The target is the bacterial protein MepB.

Target sequence: MKSQEILKNIFTNINIVKVENQNVDYEGMIFEDNKTVRYHSRLAKKTPKKGGYFVAFYERENNKNKPFNELISMDFLIILVDDESKKGIFIIPKTECIKRGIISSSTSKGKMAMRFYSNWCKNLNSTALKTQKWQSLYFKNL

Starting antibody Fv, numbered sequentially along each chain: VH: EVQLVESGGGLVKPGGSLKLSCAASGFTFSNYFMSWVRQSPEKRLEWVATINDNGSFTYYPDSVKGRFTISRDNAKNTLYLQMSSLRSDDTAIYYCTRIAIIPPQFEYWGQGTILTVSS VL: DIVVTQSPKFMSTSAGDRVSITCKARQDVGKAMNWYQQKPGQSPKLLIYRASSRHTGVPDRFTGSGSGTDFTLTISSVQSEDVADYFCQQDESIPKTFGAGTKLELK

In silico complex, binder last:
């Protein structure tokens, strides 16, 4: 998996808990580091006509897709970007995912997909620029 | 060994300007977010600015936004803080800090440089 | 801004004693609470990150605990080299905010 190749440059050890079949196009994976911190990762897709990168992150329940719930066993959401010569990683804490409505809670429906904007994304509209600003707190060039 | 060495502190009148520098060594500087954190004479710690790894994004609290500019030169392994419109309550020791990658926190601190704003 | 309230302000103890310092965040910060030690005349040093993880080289006698709003730093057997100011800091959101500090002295 391309995700494992990228993650080996960042993490000393990875214990893969699960490869998620419902997110295979995004290399969906659950893993832990050597301090039992739990990560859910995705490899983002480039879309040719829009800035940024697209990711789906949902669970399958009774043949129906639904967003992650706040009870999910996750410490961080990882979004990997591998775009030709440009690589990067978003590492977003669960609490930020709840705050931004990514994960469903008592105050949010959650999202099953969204766009992620690396710090090299240019010519973004004002909504995308606001998203890029908060996402950039969690984005590292590789 | 990680080393962060601040310089450029001094005595400045209210309304004045000053630029701080931080020389980094012992690690790959361009891989890390960097911050400035200050400590008042009462020993209160306050986050002042953060810059991402390539310098494309910066973050500030309202107390300094519009007056302070964090920047970096990755070729010279140097972090900067340009301060303007200085006030007496900007008097502090200013620390250069390296932000850990996972999870982020003020992992390593320099020795600090003293800014005094006084008439 | 997430206000972080730290107590006690001062602590005078004997070598070998167990001491605890508490930190309360006004809002839920998950596990995003860090602890720093500042010895006299020195800059702060990271002790504990993510509520309970020790930074490299930190002795076992330092333990962190808590999540959400309530956090504790415990020193199981205080030594003379532990005389310092201790600060907690929330890392959930910007602005990053610190507690006011706790001064630990030995009798």
């Amino acid at each position: 998996m391309k995700s494992q190749e990228i993650l080996k440059n960042i993490f000393t050890n990875i214990n893969i808990v699960k490869v998620e079949n419902q997110n295979v196009d995004y290399e969906g994976m659950i893993f832990e580091d050597n301090k039992t911190v739990r990560y859910h990762s995705r490899l983002a897709k480039k879309t040719p006509k829009k800035g940024g990168y697209f990711v789906a992150f949902y669970e399958r329940e009774n043949n129906k897709n639904k967003p992650f719930n706040e009870l999910i066993s996750m410490d961080f959401l990882i979004i990997l970007v591998d775009d030709e010569s440009k690589k990067g990683i978003f590492i977003i804490p669960k609490t930020e995912c709840i705050k931004r409505g990514i994960i469903s809670s008592s105050t949010s429906k959650g999202k099953m997909a969204m766009r992620f904007y690396s710090n090299w994304c240019k010519n973004l509209n004002s909504t995308a620029l606001k998203t890029q600003k908060w996402q950039s707190l969690y984005f590292k060039n590789l | 060994e990680v080393q962060l060495v601040e310089s450029g502190g001094g005595l400045v009148k209210p309304g004045g300007s000053l630029k701080l520098s931080c020389a980094a060594s012992g690690f790959t500087f361009s891989n890390y977010f960097m911050s400035w954190v200050r400590q008042s004479p009462e020993k209160r710690l306050e986050w002042v600015a953060t810059i991402n790894d390539n310098g494309s994004f910066t973050y500030y609290p309202d107390s300094v936004k519009g007056r302070f500019t964090i920047s970096r030169d990755n070729a010279k392994n140097t972090l900067y803080l340009q301060m303007s419109s200085l006030r007496s309550d900007d008097t502090a020791i200013y620390y250069c800090t390296r932000i850990a990658i996972i999870p982020p926190q003020f992992e390593y601190w320099g020795q600090g440089t003293i800014l005094t704003v006084s008439s | 801004d997430i206000v972080v309230t730290q107590s006690p302000k001062f602590m005078s103890t004997s070598a070998g004693d167990r001491v605890s310092i508490t930190c309360k965040a006004r809002q839920d910060v998950g596990k995003a609470m860090n602890w720093y030690q500042q010895k006299p005349g020195q800059s702060p040093k990271l002790l504990i990150y993510r509520a309970s993880s020790r930074h490299t080289g930190v002795p076992d006698r330092f333990t962190g605990s808590g999540s959400g709003t309530d956090f504790t730093l415990t020193i199981s057997s205080v030594q003379s080299e532990d005389v310092a100011d201790y600060f907690c800091q929330q890392d959930e959101s910007i602005p990053k905010t610190f507690g006011a500090g706790t001064k630990l002295e030995l009798k």

All the structures here are computed, and every change in binding reflects how a structure prediction model rates a variant's interface, not a measurement.

## Design 1: VH Y59T, VL G30S and VL Y49G

We begin with three substitutions together, VH Y59T, VL G30S and VL Y49G, and they are predicted to weaken binding greatly relative to the starting design. The model cannot place this antibody with confidence, so we can only ask what is taken away.

VH Y59, in CDR-H2, lies against target K133, S136 and L137 and hydrogen-bonds to the backbone of K133 and L137. Threonine has a hydroxyl too, but far less reach. VL Y49, a framework residue, hydrogen-bonds to target K35, which a glycine has no side chain to do. VL G30, in CDR-L1, only grazes target T95. The lost tyrosines are the likelier culprits, though we cannot separate the three changes.

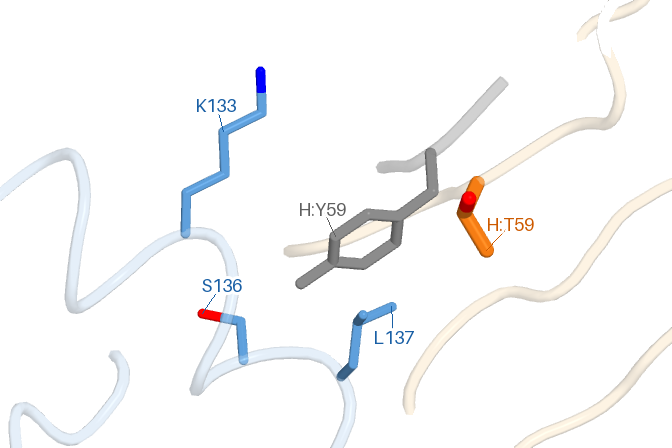
VH Y59T beside target K133, S136 and L137, with the old side chain in gray, the new one in orange and the target's residues in blue. Each close-up shows one of several predicted models, with close polar atoms joined by dashes; the text counts only contacts that most of the models share.

## Design 2: VH N31S and D53Y

Back on the starting design, we combine VH N31S with VH D53Y. The modelled interface deteriorates sharply, and again no reliable complex emerges.

VH N31, in CDR-H1, just brushes target K140. VH D53, in CDR-H2, is much more involved, hydrogen-bonding to both the side chain and the backbone of target N141. Trading that compact carboxylate for a large neutral ring looks like the bigger disturbance, but the pair alone cannot establish it.

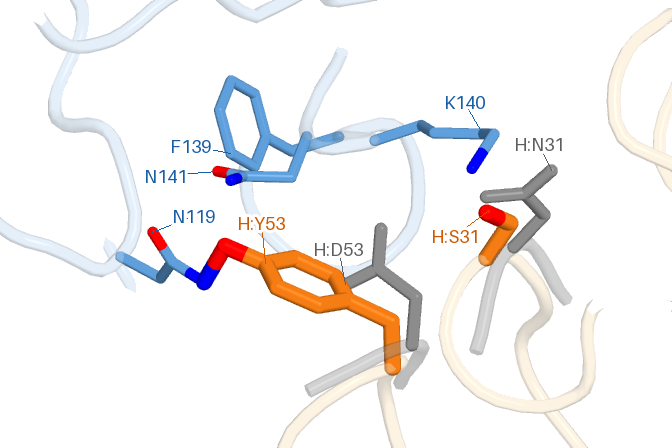
VH D53Y and N31S with target N119, F139, K140 and N141.

## Design 3: VH F57I, Y59K and P103F

Next come VH F57I, Y59K and P103F, a combination that badly underperforms the starting design in silico. Its position on the target is uncertain.

VH F57, in CDR-H2, normally rests against target N119, Q132, K133 and S136, so this design strips both aromatic rings from the patch around K133. It also puts a positive charge, VH K59, near that target lysine. In CDR-H3, a bulky ring replaces VH P103, which contacts target F76. Any of these could contribute.

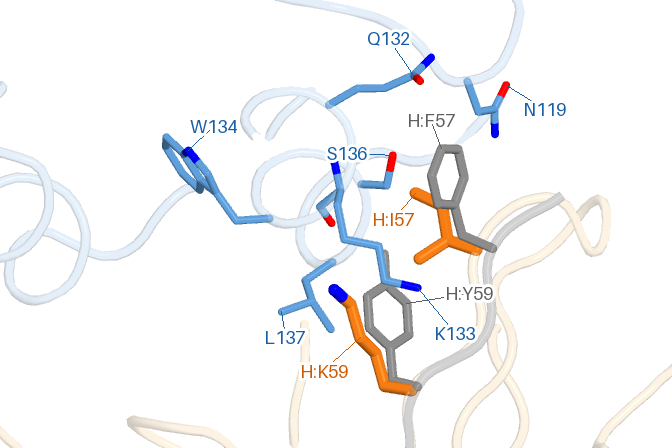
VH F57I and Y59K, laid onto the earlier design's pose, near target N119, Q132, K133, S136 and L137.

## Design 4: VH N31R, D53P and F57Y

Making VH N31R, D53P and F57Y together is expected to reduce affinity steeply from the start, and the model finds no arrangement it trusts.

Proline at VH 53 cannot reproduce aspartate's side-chain hydrogen bonds to target N141, and it constrains the loop. Tyrosine at VH 57 keeps the ring but adds a hydroxyl that needs room, while arginine at VH 31 brings positive charge toward target K140. We cannot tell which matters most.

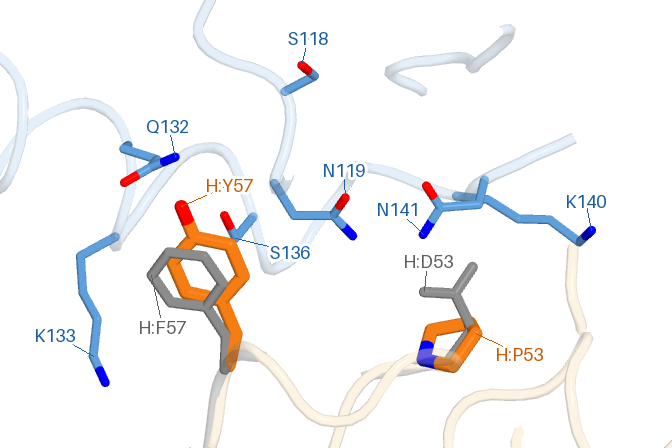
VH F57Y and D53P, superimposed on the earlier design's pose, near target N119, Q132, K133, S136, K140 and N141.

## Design 5: VH N54D

Now take a single substitution in CDR-H2, VH N54D. It is predicted to strengthen binding over the starting design, and we carry it forward.

The asparagine makes only glancing contact with target N119 and N141, whereas the aspartate hydrogen-bonds to both. The two side chains are nearly the same size, but a carboxylate is a stronger acceptor for the target's amide groups, which plausibly explains the gain. Nearby, VH F33 picks up contact with target K140, and VH Y59 exchanges its hydrogen bond to the backbone of target K133 for one to S136.

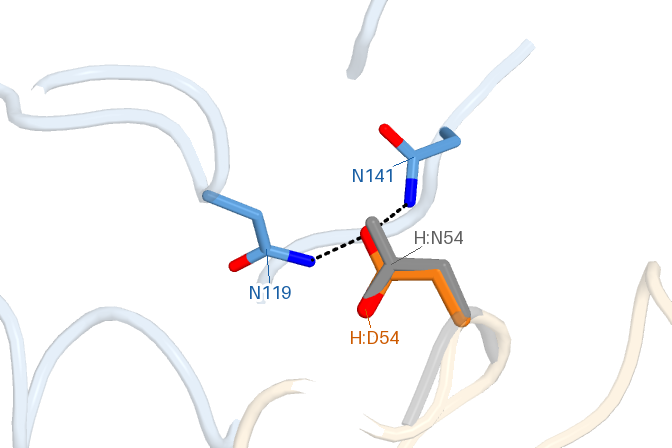
VH N54D with target N119 and N141.

## Design 6: VH A100G

With VH A100G, in CDR-H3, predicted binding stays about level with the best design so far, and we keep the alanine.

Neither residue makes steady contact with the target, so removing the methyl group has little to disturb directly. VL R50 loses some close contact with target D75, at no evident cost.

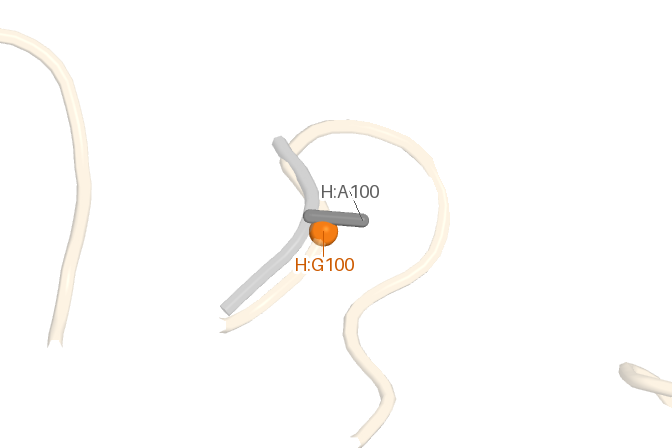
VH A100G, with no target residue close enough to be drawn.

## Design 7: VH P103L and VL E92T

Here we pair VH P103L with VL E92T. The modelled interface improves on the best design so far, and both substitutions stay.

Leucine at VH 103 contacts target F76, as proline does, offering a larger, more flexible hydrophobic surface to the ring. In CDR-L3, VL E92 hydrogen-bonds to target T95 but sits close to another negative charge, target E96. Threonine keeps the bond and removes that pairing of like charges. Better packing and less repulsion are both reasonable explanations, and we cannot divide the credit.

Elsewhere, VH I101 trades packing against target K140 for a hydrogen bond from its own backbone, and VH Y59 switches back from target S136 to the backbone of K133.

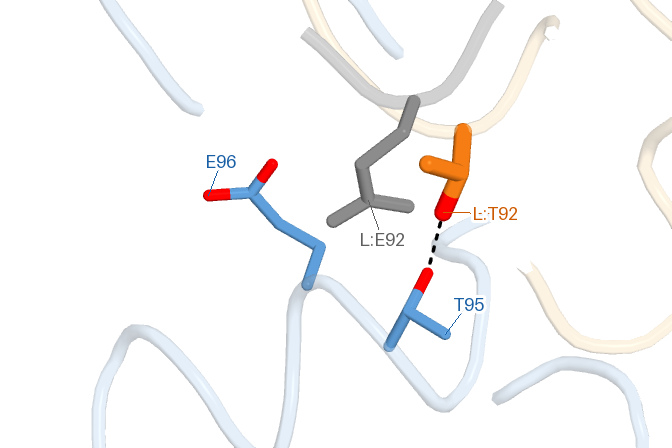
VL E92T with target T95 and E96.

## Design 8: VH F57L

On its own, VH F57L is expected to reduce affinity drastically compared with the best design so far. The model no longer settles on a convincing complex.

Leucine is hydrophobic too, so greasiness is evidently not enough. The inference is that the broad, flat phenyl ring fits across target N119, Q132, K133 and S136 in a way a branched side chain cannot.

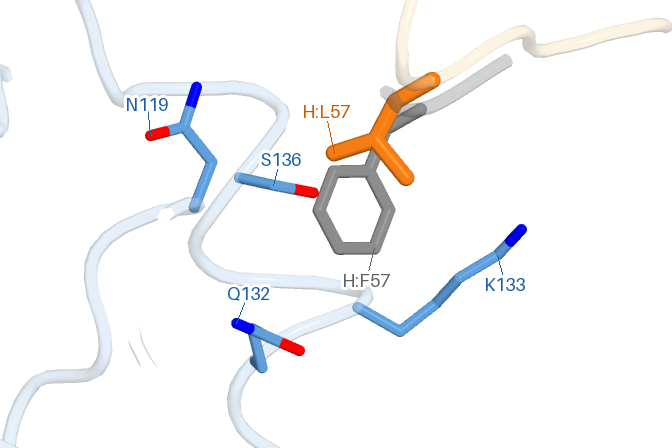
VH F57L with target N119, Q132, K133 and S136.

## Design 9: VH N52A and I101R

The combination of VH N52A and VH I101R performs much like the best design so far in silico, and neither is retained.

VH 52, in CDR-H2, skims target N119 with either side chain. VH 101 hydrogen-bonds to target K140 through its backbone, which may be why such a different side chain is tolerated. New hydrogen bonds appear, from VH S56 to target N119 and from VH Y59 to target S136, and VH D54 nestles against N119. Notice that extra contacts need not mean a better prediction.

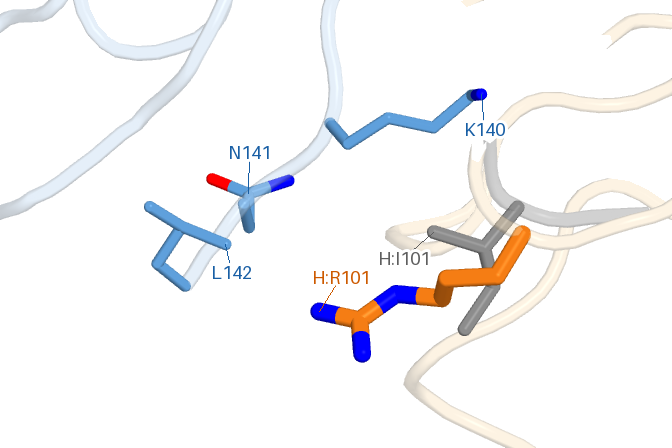
VH I101R with target K140, N141 and L142.

## Design 10: VH D53Y

We return to VH D53Y, this time alone. Against the best design so far, it is predicted to weaken binding substantially.

The tyrosine looks well connected: it keeps the hydrogen bonds to target N141, adds one to N119, and lies against F139, K140 and N141. Meanwhile, VH D54 loses its bonds to target N119 and N141, and VH F33 loses contact with target F139. The contacts alone do not account for so large a drop. Losing a negative charge near target K140 may matter, as may the ring's bulk.

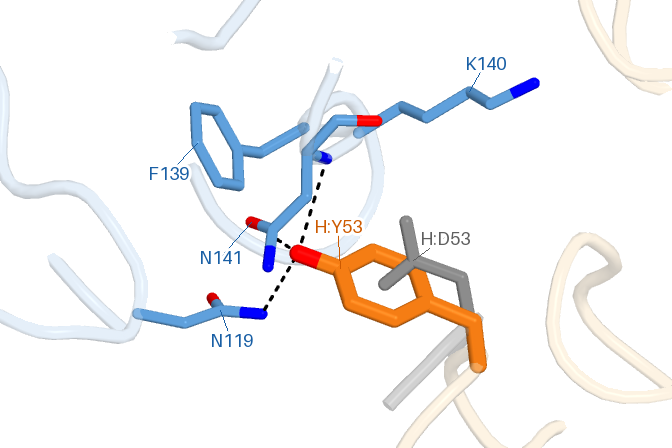
VH D53Y with target N119, F139, K140 and N141.

## Design 11: VH F33Y

VH F33Y adds just a hydroxyl in CDR-H1. The design falls far below the best so far in silico, with no dependable placement on the target.

VH F33 sits against target L137, F139 and K140, a largely hydrophobic surface. A hydroxyl there may lack space, or be buried without a hydrogen-bonding partner, though we have no trustworthy structure to check.

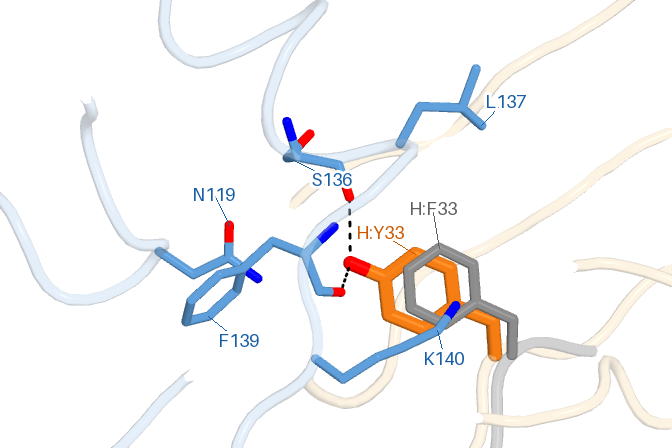
VH F33Y with target N119, S136, L137, F139 and K140.

## Design 12: VH D53K

What about reversing a charge, with VH D53K? The modelled interface deteriorates severely from the best design so far, and the binding mode becomes uncertain.

Aspartate accepts hydrogen bonds from target N141. Lysine's amino group can only donate them, and it brings positive charge near target K140. Both features probably suit this spot poorly.

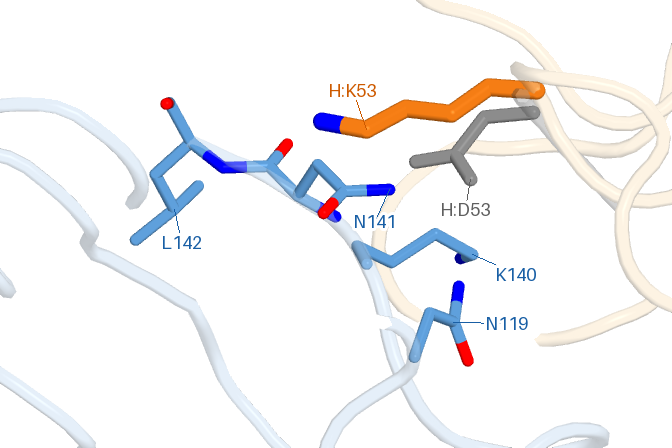
VH D53K, laid onto the earlier design's pose, near target N119, K140, N141 and L142.

## Design 13: VH D53E

At the same position, VH D53E is expected to leave affinity essentially unchanged from the best design so far, so the aspartate stays.

Glutamate preserves the hydrogen bonds to the side chain and backbone of target N141 and leans against K140. VH D54 again loses its bonds to target N119 and N141, and VH F33 its contact with target F139. We saw those same losses with tyrosine, so they cannot by themselves explain that result. What distinguishes the tolerated residues at VH 53 is the carboxylate.

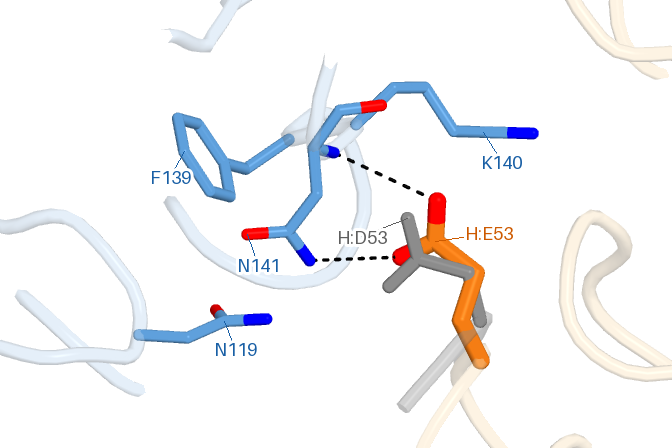
VH D53E with target N119, F139, K140 and N141.

## Design 14: VH I102N, VL R54E and VL T92Q

This design brings together VH I102N, VL R54E and VL T92Q, and it underperforms the best design so far by a wide margin in silico.

VH I102, in CDR-H3, tucks against a hydrophobic cluster of target I10, F11 and I91. The polar asparagine retains only I91. VL 54, in CDR-L2, stays at the fringe of target K35, and VL Q92 keeps the hydrogen bond to target T95. VH Y59 shifts once more from the backbone of target K133 to S136. Lost hydrophobic packing is the most plausible cause, although VH I102N is not tested alone.

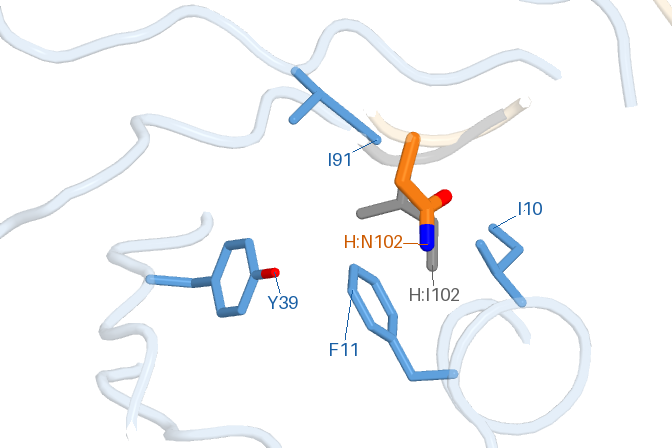
VH I102N with target I10, F11, Y39 and I91.

## Design 15: VH F57L and L103M

Combining VH F57L with VH L103M is predicted to make binding much weaker than in the best design so far. The model cannot dock it convincingly.

Removing the ring that covers target N119, Q132, K133 and S136 already does this by itself. Methionine at VH 103 offers no rescue, and we learn little about how it would suit target F76.

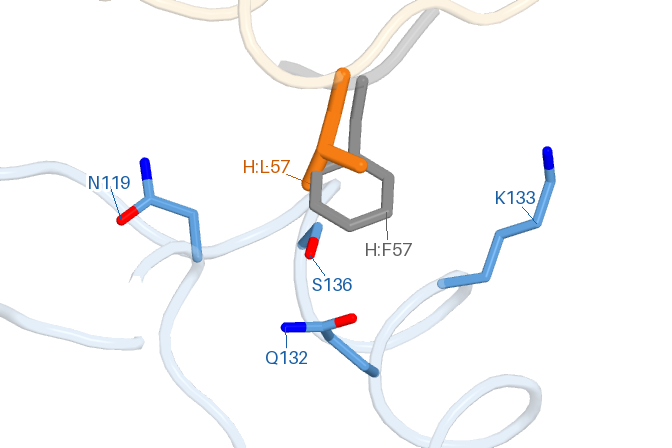
VH F57L with target N119, Q132, K133 and S136.

## Design 16: VH N31K, VH T58S and VL K96Y

Together, VH N31K, VH T58S and VL K96Y are expected to enhance affinity over the best design so far, and all three are kept.

VH 31 has no steady target contact before or after. VH 58, in CDR-H2, hydrogen-bonds to target K133 through its backbone, which serine does as well as threonine. In CDR-L3, VL K96 makes no lasting contact, while the tyrosine lightly touches target L137. A ring may suit that hydrophobic neighbourhood better than a charge, but such small contact changes do not really explain the gain.

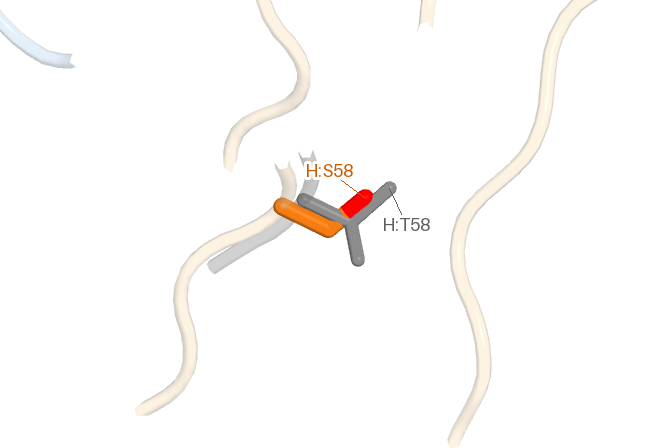
VH T58S, with no target residue near enough to be drawn.

## The overall best design

Design 16 is the best overall. It carries VH N31K, N54D, T58S and P103L with VL E92T and K96Y. Its interface is modelled with confidence, and it is predicted to bind far better than the starting design.

Final sequence: VH: EVQLVESGGGLVKPGGSLKLSCAASGFTFSKYFMSWVRQSPEKRLEWVATINDDGSFSYYPDSVKGRFTISRDNAKNTLYLQMSSLRSDDTAIYYCTRIAIILPQFEYWGQGTILTVSS VL: DIVVTQSPKFMSTSAGDRVSITCKARQDVGKAMNWYQQKPGQSPKLLIYRASSRHTGVPDRFTGSGSGTDFTLTISSVQSEDVADYFCQQDTSIPYTFGAGTKLELK

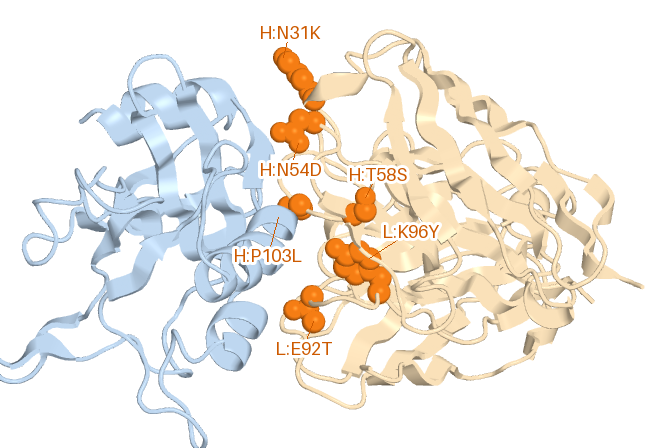
The whole final complex, with MepB in pale blue, the antibody in pale orange and the side chains that differ from the start as orange spheres.

## What MepB wants from a binder

The predictions favor aromatic rings against the target's helix around K133 and L137 and the strand that follows. Keep phenylalanine at VH 33 and VH 57, since tyrosine at the first or leucine at the second is very costly in the model. VH Y59 adds packing and hydrogen bonds here, though it is only ever replaced alongside other changes.

Around target N119 and N141, the predictions favor carboxylates: aspartate or glutamate at VH 53, and aspartate at VH 54. Avoid tyrosine or lysine at VH 53.

In CDR-H3, they favor hydrophobic side chains, with VH I102 against target I10 and F11 and VH L103 against target F76. On VL, the best design keeps Y49 bonded to target K35, R50 salt-bridged to D75 and I94 against L137, and uses a neutral T92 to bond to target T95 without facing E96 with a like charge. These preferences rest on combined substitutions or modelled contacts, so hold them more loosely.

VH 52, 100 and 101 appear more forgiving. Above all, the predictions favor matching shape and charge at the key positions over simply adding contacts.